Researcher: The starting design is a 63-residue minibinder against a PolC-type DNA polymerase III from Propionibacteriaceae, possibly just one domain of it.

Target: MTTFTAIDFETANRERASACSIAAVTMDEEGRVIEEKAHLLHPPAGKDSFHPMNISIHGILPVEVADAPGWEDVVDEYLEMIGDGPVVAHNMAFDFSVWNALAATLGTPTLDGPRLCTYRTAQRLLGWQRGTMKLDQVFRHYFPGETFSHHRADADALACARILVAEIADAGVTLDWLVDAMALPARKAAVR

Starting design: NSEEVIEEALELLDEQSGNLSPEGYEYGLEIIKYLAEEYDLDDEEEAEDVFEIVDYFLDKLSR

Predicted structure:
């Protein structure tokens, strides 16, 4: 069974390691949800200030994560969920940078497998133009008349997963082809 | 080159400025500055990452 796992992080401030929420959705090529997982996170020490603009985006307050697990407490659950499959995000450059910054800060495992980006797929494979590829724009294109609770990690991860299936169908390719042709290389993102 | 990457990131922000509060615009500038300090903007792959991250935040900051 060919599956992928879409992820979405929310952050407390501009620092990439300030993750305060994670969600993941494992889905097959037909759009069937296999597994869903989400956690509020207490950001690492020294990176746990909440910027008002971040709060206005996602609605997560410092009090809500005061007793939440750290990423180090849950990362193995997400790695098990991902397994050997590709990981997907709508802006994978962002989510990968968060994962890498957490790994550097906490000593947790890196994300070493293939990575896909629904933004880059829209841009490079389907020919969409910059400024037209925001998550809600791409979602509305493929699912007109539907809505989702944009800016919640669980809703955004599910939207991203559904978009990937739609993009694969639109392009007339398979998930395996997309991984082979477009997966981002395993590289160390700049984290400091 | 890094000046061209920064100029293009600022153009992305300006294109979306009508959809941003003044506070959102100022935060967008802070994010671009932070990314310019953290990434090697002469590396094409890192420059692409910066554009994707900027576009990500502009989506989140839009009203």
């Amino acid at each position: 069974m060919t599956t992928f796992t879409a992820i979405d992080f929310e952050t407390a401030n501009r620092e990439r390691a300030s993750a305060c929420s994670i969600a993941a959705v494992t889905m097959d090529e037909e759009g069937r949800v296999i597994e869903e997982k989400a956690h509020l996170l207490h950001p690492p020490a020294g990176k746990d200030s909440f910027h008002p603009m971040n709060i206005s985006i996602h609605g997560i307050l410092p009090v809500e994560v005061a007793d939440a697990p750290g990423w180090e407490d849950v990362v193995d659950e997400y790695l098990e969920m991902i397994g050997d499959g590709p990981v997907v995000a709508h802006n994978m450059a962002f989510d990968f940078s968060v994962w890498n910054a957490l790994a550097a800060t906490l000593g947790t495992p890196t994300l070493d497998g293939p990575r896909l980006c629904t933004y880059r797929t829209a841009q490079r494979l389907l020919g969409w133009q910059r400024g037209t590829m925001k998550l809600d724009q791409v979602f509305r294109h493929y699912f007109p008349g539907e809505t989702f609770s944009h800016h919640r990690a669980d809703a955004d991860a599910l939207a991203c997963a559904r978009i990937l299936v739609a993009e694969i169908a639109d392009a007339g390719v398979t998930l395996d082809w997309l991984v082979d042709a477009m997966a981002l290389p395993a590289r160390k993102a700049a984290v400091r | 080159n890094s000046e061209e990457v920064i100029e293009e990131a600022l153009e992305l922000l300006d294109e979306q400025s009508g959809n941003l509060s003044p506070e959102g615009y100022e935060y967008g500038l802070e994010i671009i500055k932070y990314l310019a300090e953290e990434y090697d903007l002469d590396d094409e792959e890192e420059a692409e990452d910066v554009f994707e991250i900027v576009d990500y935040f502009l989506d989140k900051l839009s009203r």

How does it sit?

Modeller: The binder's third helix lies across target A93, F94 and Y119, with acidic side chains facing R120 and R187. Its second helix runs past target R14, R16 and M53, and its first reaches R130. All structures and binding effects here are predictions and may be mistaken.

Researcher: In which direction does Y27A push the binder's affinity?

Modeller: Sharply downward, in the prediction. Y27, on the second helix, rests against target R14, H51, M53 and N54, hydrogen bonding to N54 and the R14 backbone. Alanine keeps no lasting contact, probably because it is too small to reach. The starting design remains the reference.

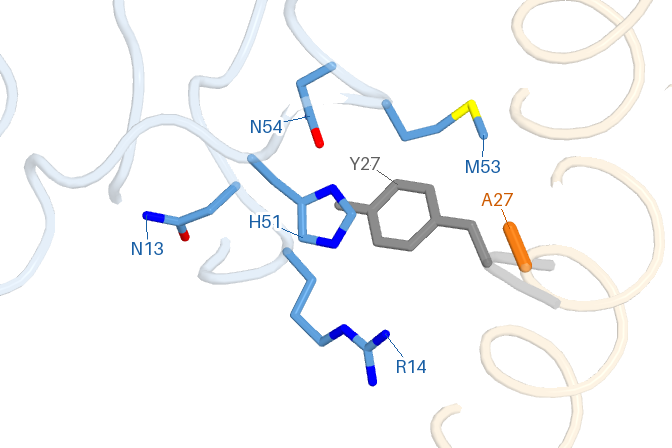
Y27A near target R14, H51, M53 and N54, with the old side chain gray, the new one orange and target residues blue. In every panel, a dashed line is a polar contact in that particular model; the text counts only contacts that most of the models share.

Researcher: What's the effect of D49L+E52K?

Modeller: Negative, and strongly so: the mutant has no reliable predicted placement. Both third-helix acids pair with target R120, and D49 also with R187. Swapping them for a hydrocarbon and a positive charge plausibly spoils that match, though the blame can't be divided.

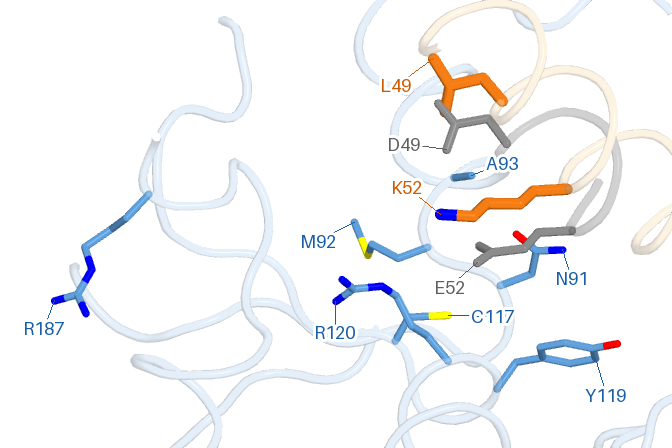
D49L+E52K with target N91, A93, Y119, R120 and R187.

Researcher: After Y39L+E48R, does the binder attach better?

Modeller: No, it is predicted to attach about as before, so neither change is kept. Loop residue Y39 hydrogen bonds to target R16, which leucine only grazes. On the third helix, E48 hardly meets target R120 and R124, while arginine brings a like charge near them. Binder D49 also loses its R120 pairing. A new hydrogen bond from binder Y34 to the R16 backbone may partly compensate.

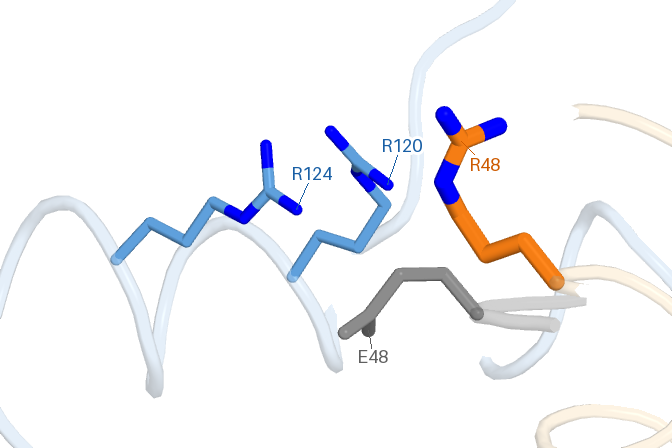
E48R beside target R120 and R124.

Researcher: Which way does E8R+Y56I move binding?

Modeller: Downward, as modelled. The first helix loses E8's salt bridge to target R130. On the third, Y56 hydrogen bonds to the target's F9 backbone and lies against N91 and F94; isoleucine, shorter and without a hydroxyl, touches N91 and Y119 instead. Binder K60 also loses its salt bridges to target E10 and D156. Either change could be responsible.

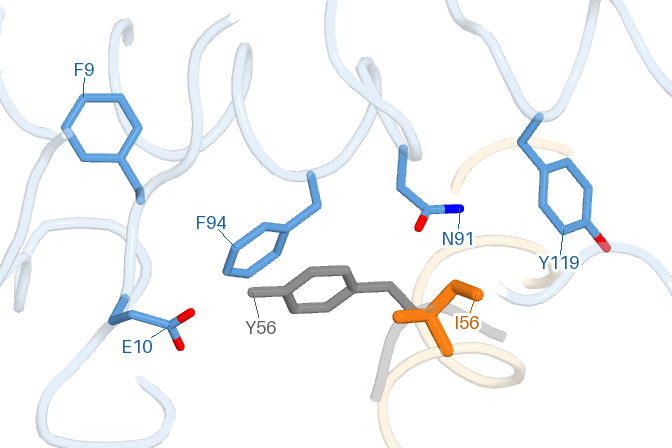
Y56I among target F9, E10, N91, F94 and Y119.

Researcher: And the effect of E23F+E52Q?

Modeller: Negative, by prediction. Binder position 23, on the second helix, merely brushes target M53 with either side chain. Q52 still touches target Y119, but loses the R120 salt bridge and the backbone hydrogen bond to N91. The missing charge is a likely cause, though this mutant doesn't isolate it.

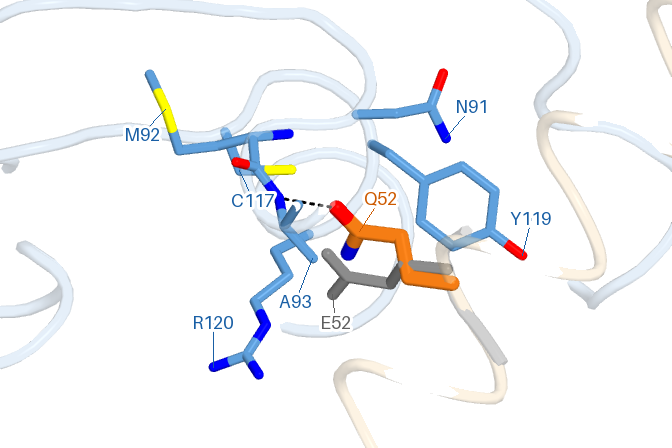
E52Q with target N91, A93, Y119 and R120.

Researcher: Does D49K make the binder attach better?

Modeller: No, it is expected to attach less well. Lysine still lies against target A93, but the salt bridges to R120 and R187 vanish. With only one change made, this suggests that position 49 needs its negative charge.

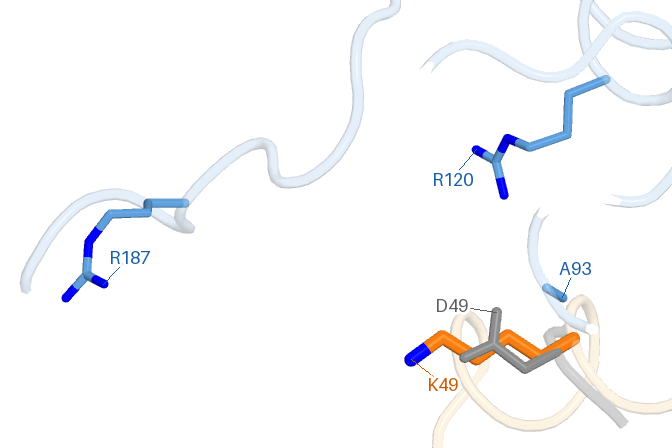
D49K beside target A93, R120 and R187.

Researcher: Where does G24I send binding?

Modeller: Downward, in the model. Glycine and isoleucine alike make only glancing contact with target M53 from the second helix. Farther away, target H151 trades binder K60 for R63. These contacts don't explain the decline.

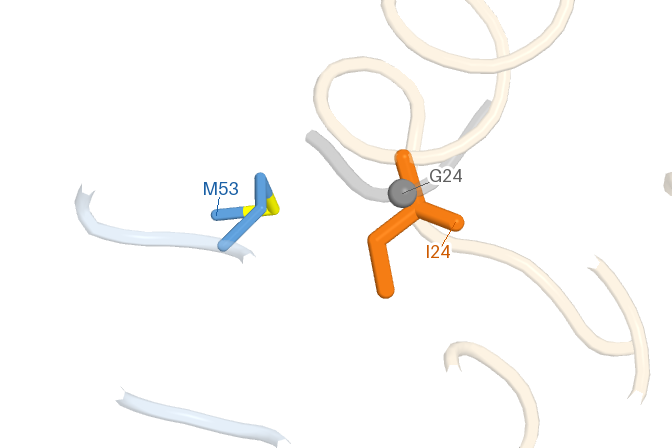
G24I near target M53.

Researcher: What does E52D do to binding?

Modeller: The predicted effect is positive, and this mutant becomes the reference. Aspartate preserves the salt bridge to target R120 and the backbone hydrogen bond to N91, while resting against A93 instead of Y119 and R120. Binder Y34 also gains a hydrogen bond to the target's R16 backbone. The shorter acid may simply fit more comfortably while supplying the same charge.

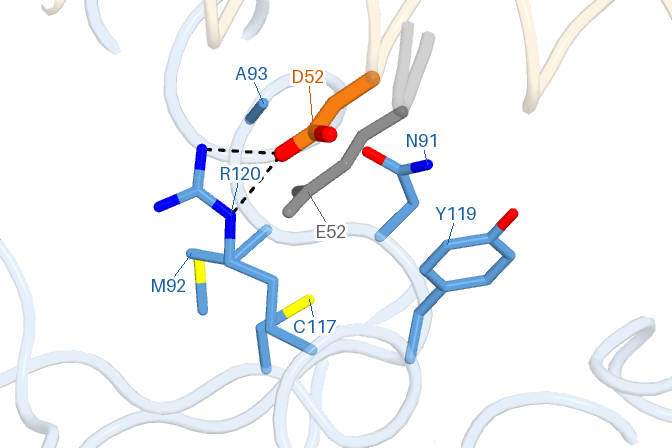
E52D with target N91, A93, Y119 and R120.

Researcher: With Y34D added, does the binder hold on better?

Modeller: Yes, it is predicted to hold better, so Y34D joins the reference. The tyrosine lies along target R14, E15 and R16 from the second helix. Aspartate gives that up for a salt bridge with R14, and binder I31 now meets R14 too. Charge pairing seems to suit this arginine-rich loop, even though binder Y27 loses its hydrogen bond to the R14 backbone.

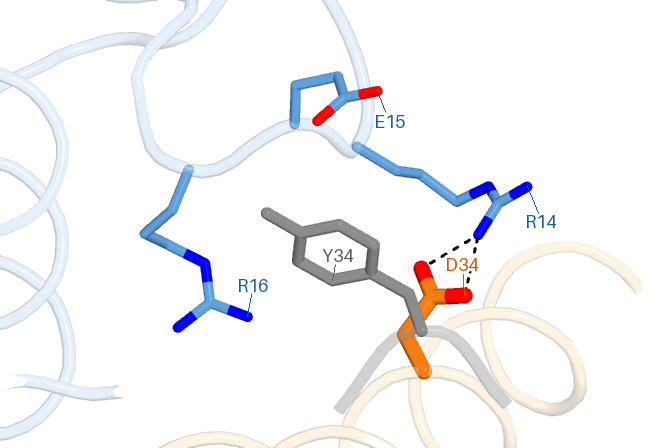
Y34D beside target R14, E15 and R16.

Researcher: In which direction does E45D push binding?

Modeller: Nowhere; predicted binding stays put, and so does the reference. Here E45, on the third helix, has a salt bridge and a backbone hydrogen bond with target R187. Aspartate touches P185 instead, so those links appear dispensable.

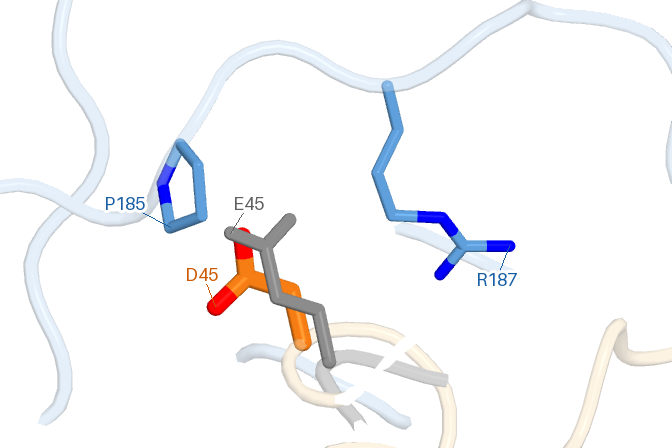
E45D near target P185 and R187.

Researcher: What's the effect of Y27M+D49I?

Modeller: Strongly negative, as computed. Of the tyrosine's target partners, methionine keeps only H51, losing R14, M53 and the hydrogen bond to N54. Isoleucine cannot form D49's salt bridges and scarcely reaches target A93 and R120. New salt bridges to target K188 and R192 don't rescue the mutant. The shares are unknown, but both positions also suffer when changed alone.

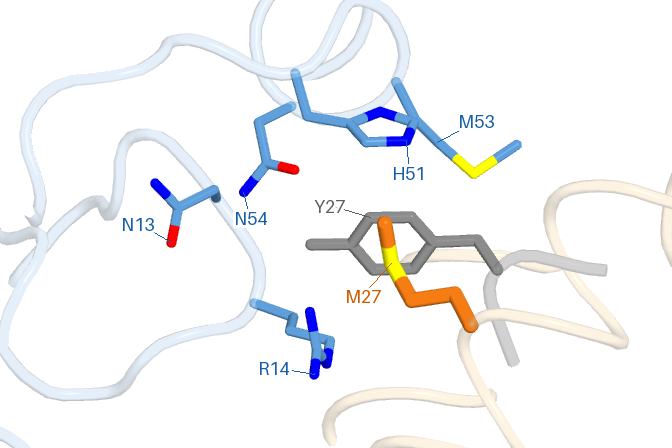
Y27M with target R14, H51, M53 and N54.

Researcher: After L12W+F51Q, is the attachment better?

Modeller: Yes, the model has it attaching better, and both changes enter the reference. On the first helix, tryptophan extends leucine's contact with target R130 to G131. On the third, Q51 still touches R130 but lacks F51's backbone hydrogen bond to it. Binder E8 regains a salt bridge with R130, while E45, E48 and K60 lose salt bridges. The broad ring may cover this loop better, but neither change can be credited alone.

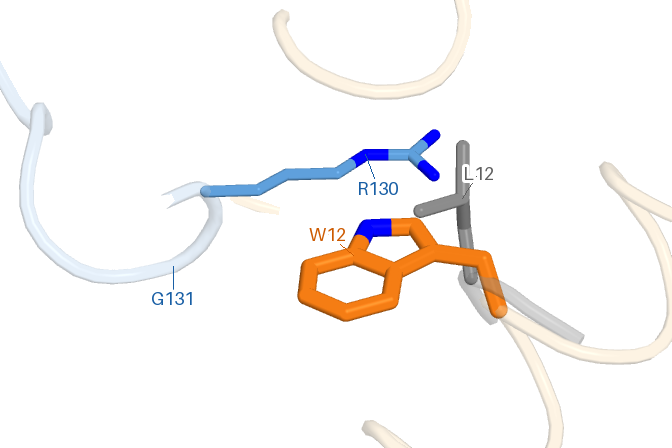
L12W beside target R130 and G131.

Researcher: On this reference, which way does E45D move binding?

Modeller: Neither way, by prediction, and it isn't kept. Both acids now just rest against target P185, so length seems to matter little. Binder K60 loses its pairing with target E10 at no evident cost.

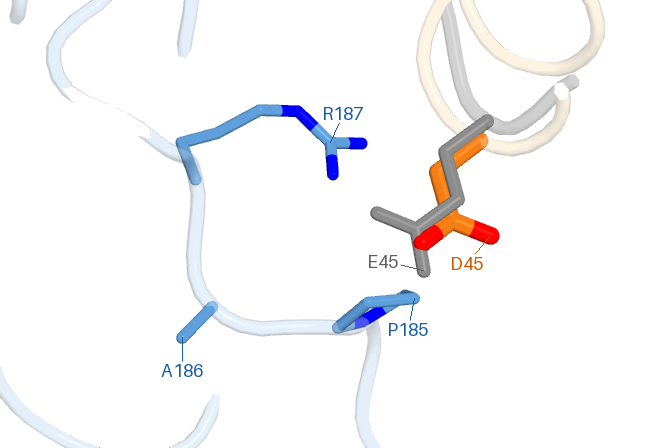
E45D with target P185, A186 and R187.

Researcher: And N19K+E45D?

Modeller: Neutral, as modelled, so the reference stands. N19, on the first helix, has no lasting target contact, and lysine only skims target G131. D45 again touches P185. Binder K60 recovers its salt bridge to target D156 without an apparent benefit.

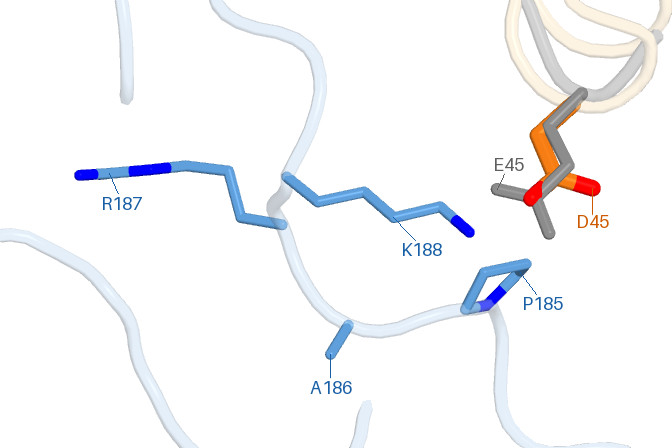
E45D near target P185, A186, R187 and K188.

Researcher: Does R63K leave the binder better attached?

Modeller: No, about as before in the prediction, and it is dropped. This terminal residue hardly reaches target K134 with either side chain, and the charge is unchanged.

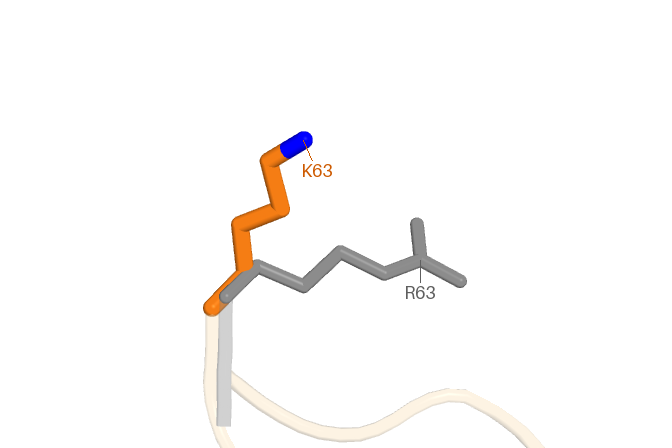
R63K, with no target residue close enough to be drawn.

Researcher: Which design comes out best overall?

Modeller: The one carrying L12W+Y34D+F51Q+E52D. It is predicted to bind far better than the start, with a confidently modelled interface.

Final design: NSEEVIEEALEWLDEQSGNLSPEGYEYGLEIIKDLAEEYDLDDEEEAEDVQDIVDYFLDKLSR

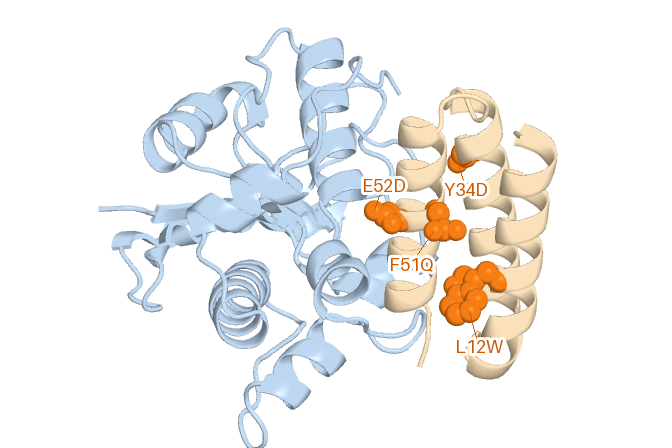
The final complex, with the target pale blue, the binder pale orange and side chains that differ from the start as orange spheres.

Researcher: What does this target want from a binder?

Modeller: The predictions favor acids facing its arginines: binder D49 against R120 and R187, the short D52 against R120, and D34 against R14. They favor tyrosine at binder position 27, spanning target R14, H51 and M53 and hydrogen bonding to N54.

Binder I53, Y56 and F57 cover target F94 with hydrophobic side chains, and W12, Q51 and E8 gather around target R130, although the individual worth of these residues isn't established. Binder positions 45 and 63 tolerate conservative swaps with little predicted effect.

The predictions argue against removing or reversing the charge at binder position 49 and probably 52, giving up the ring at 27, or putting isoleucine in place of G24.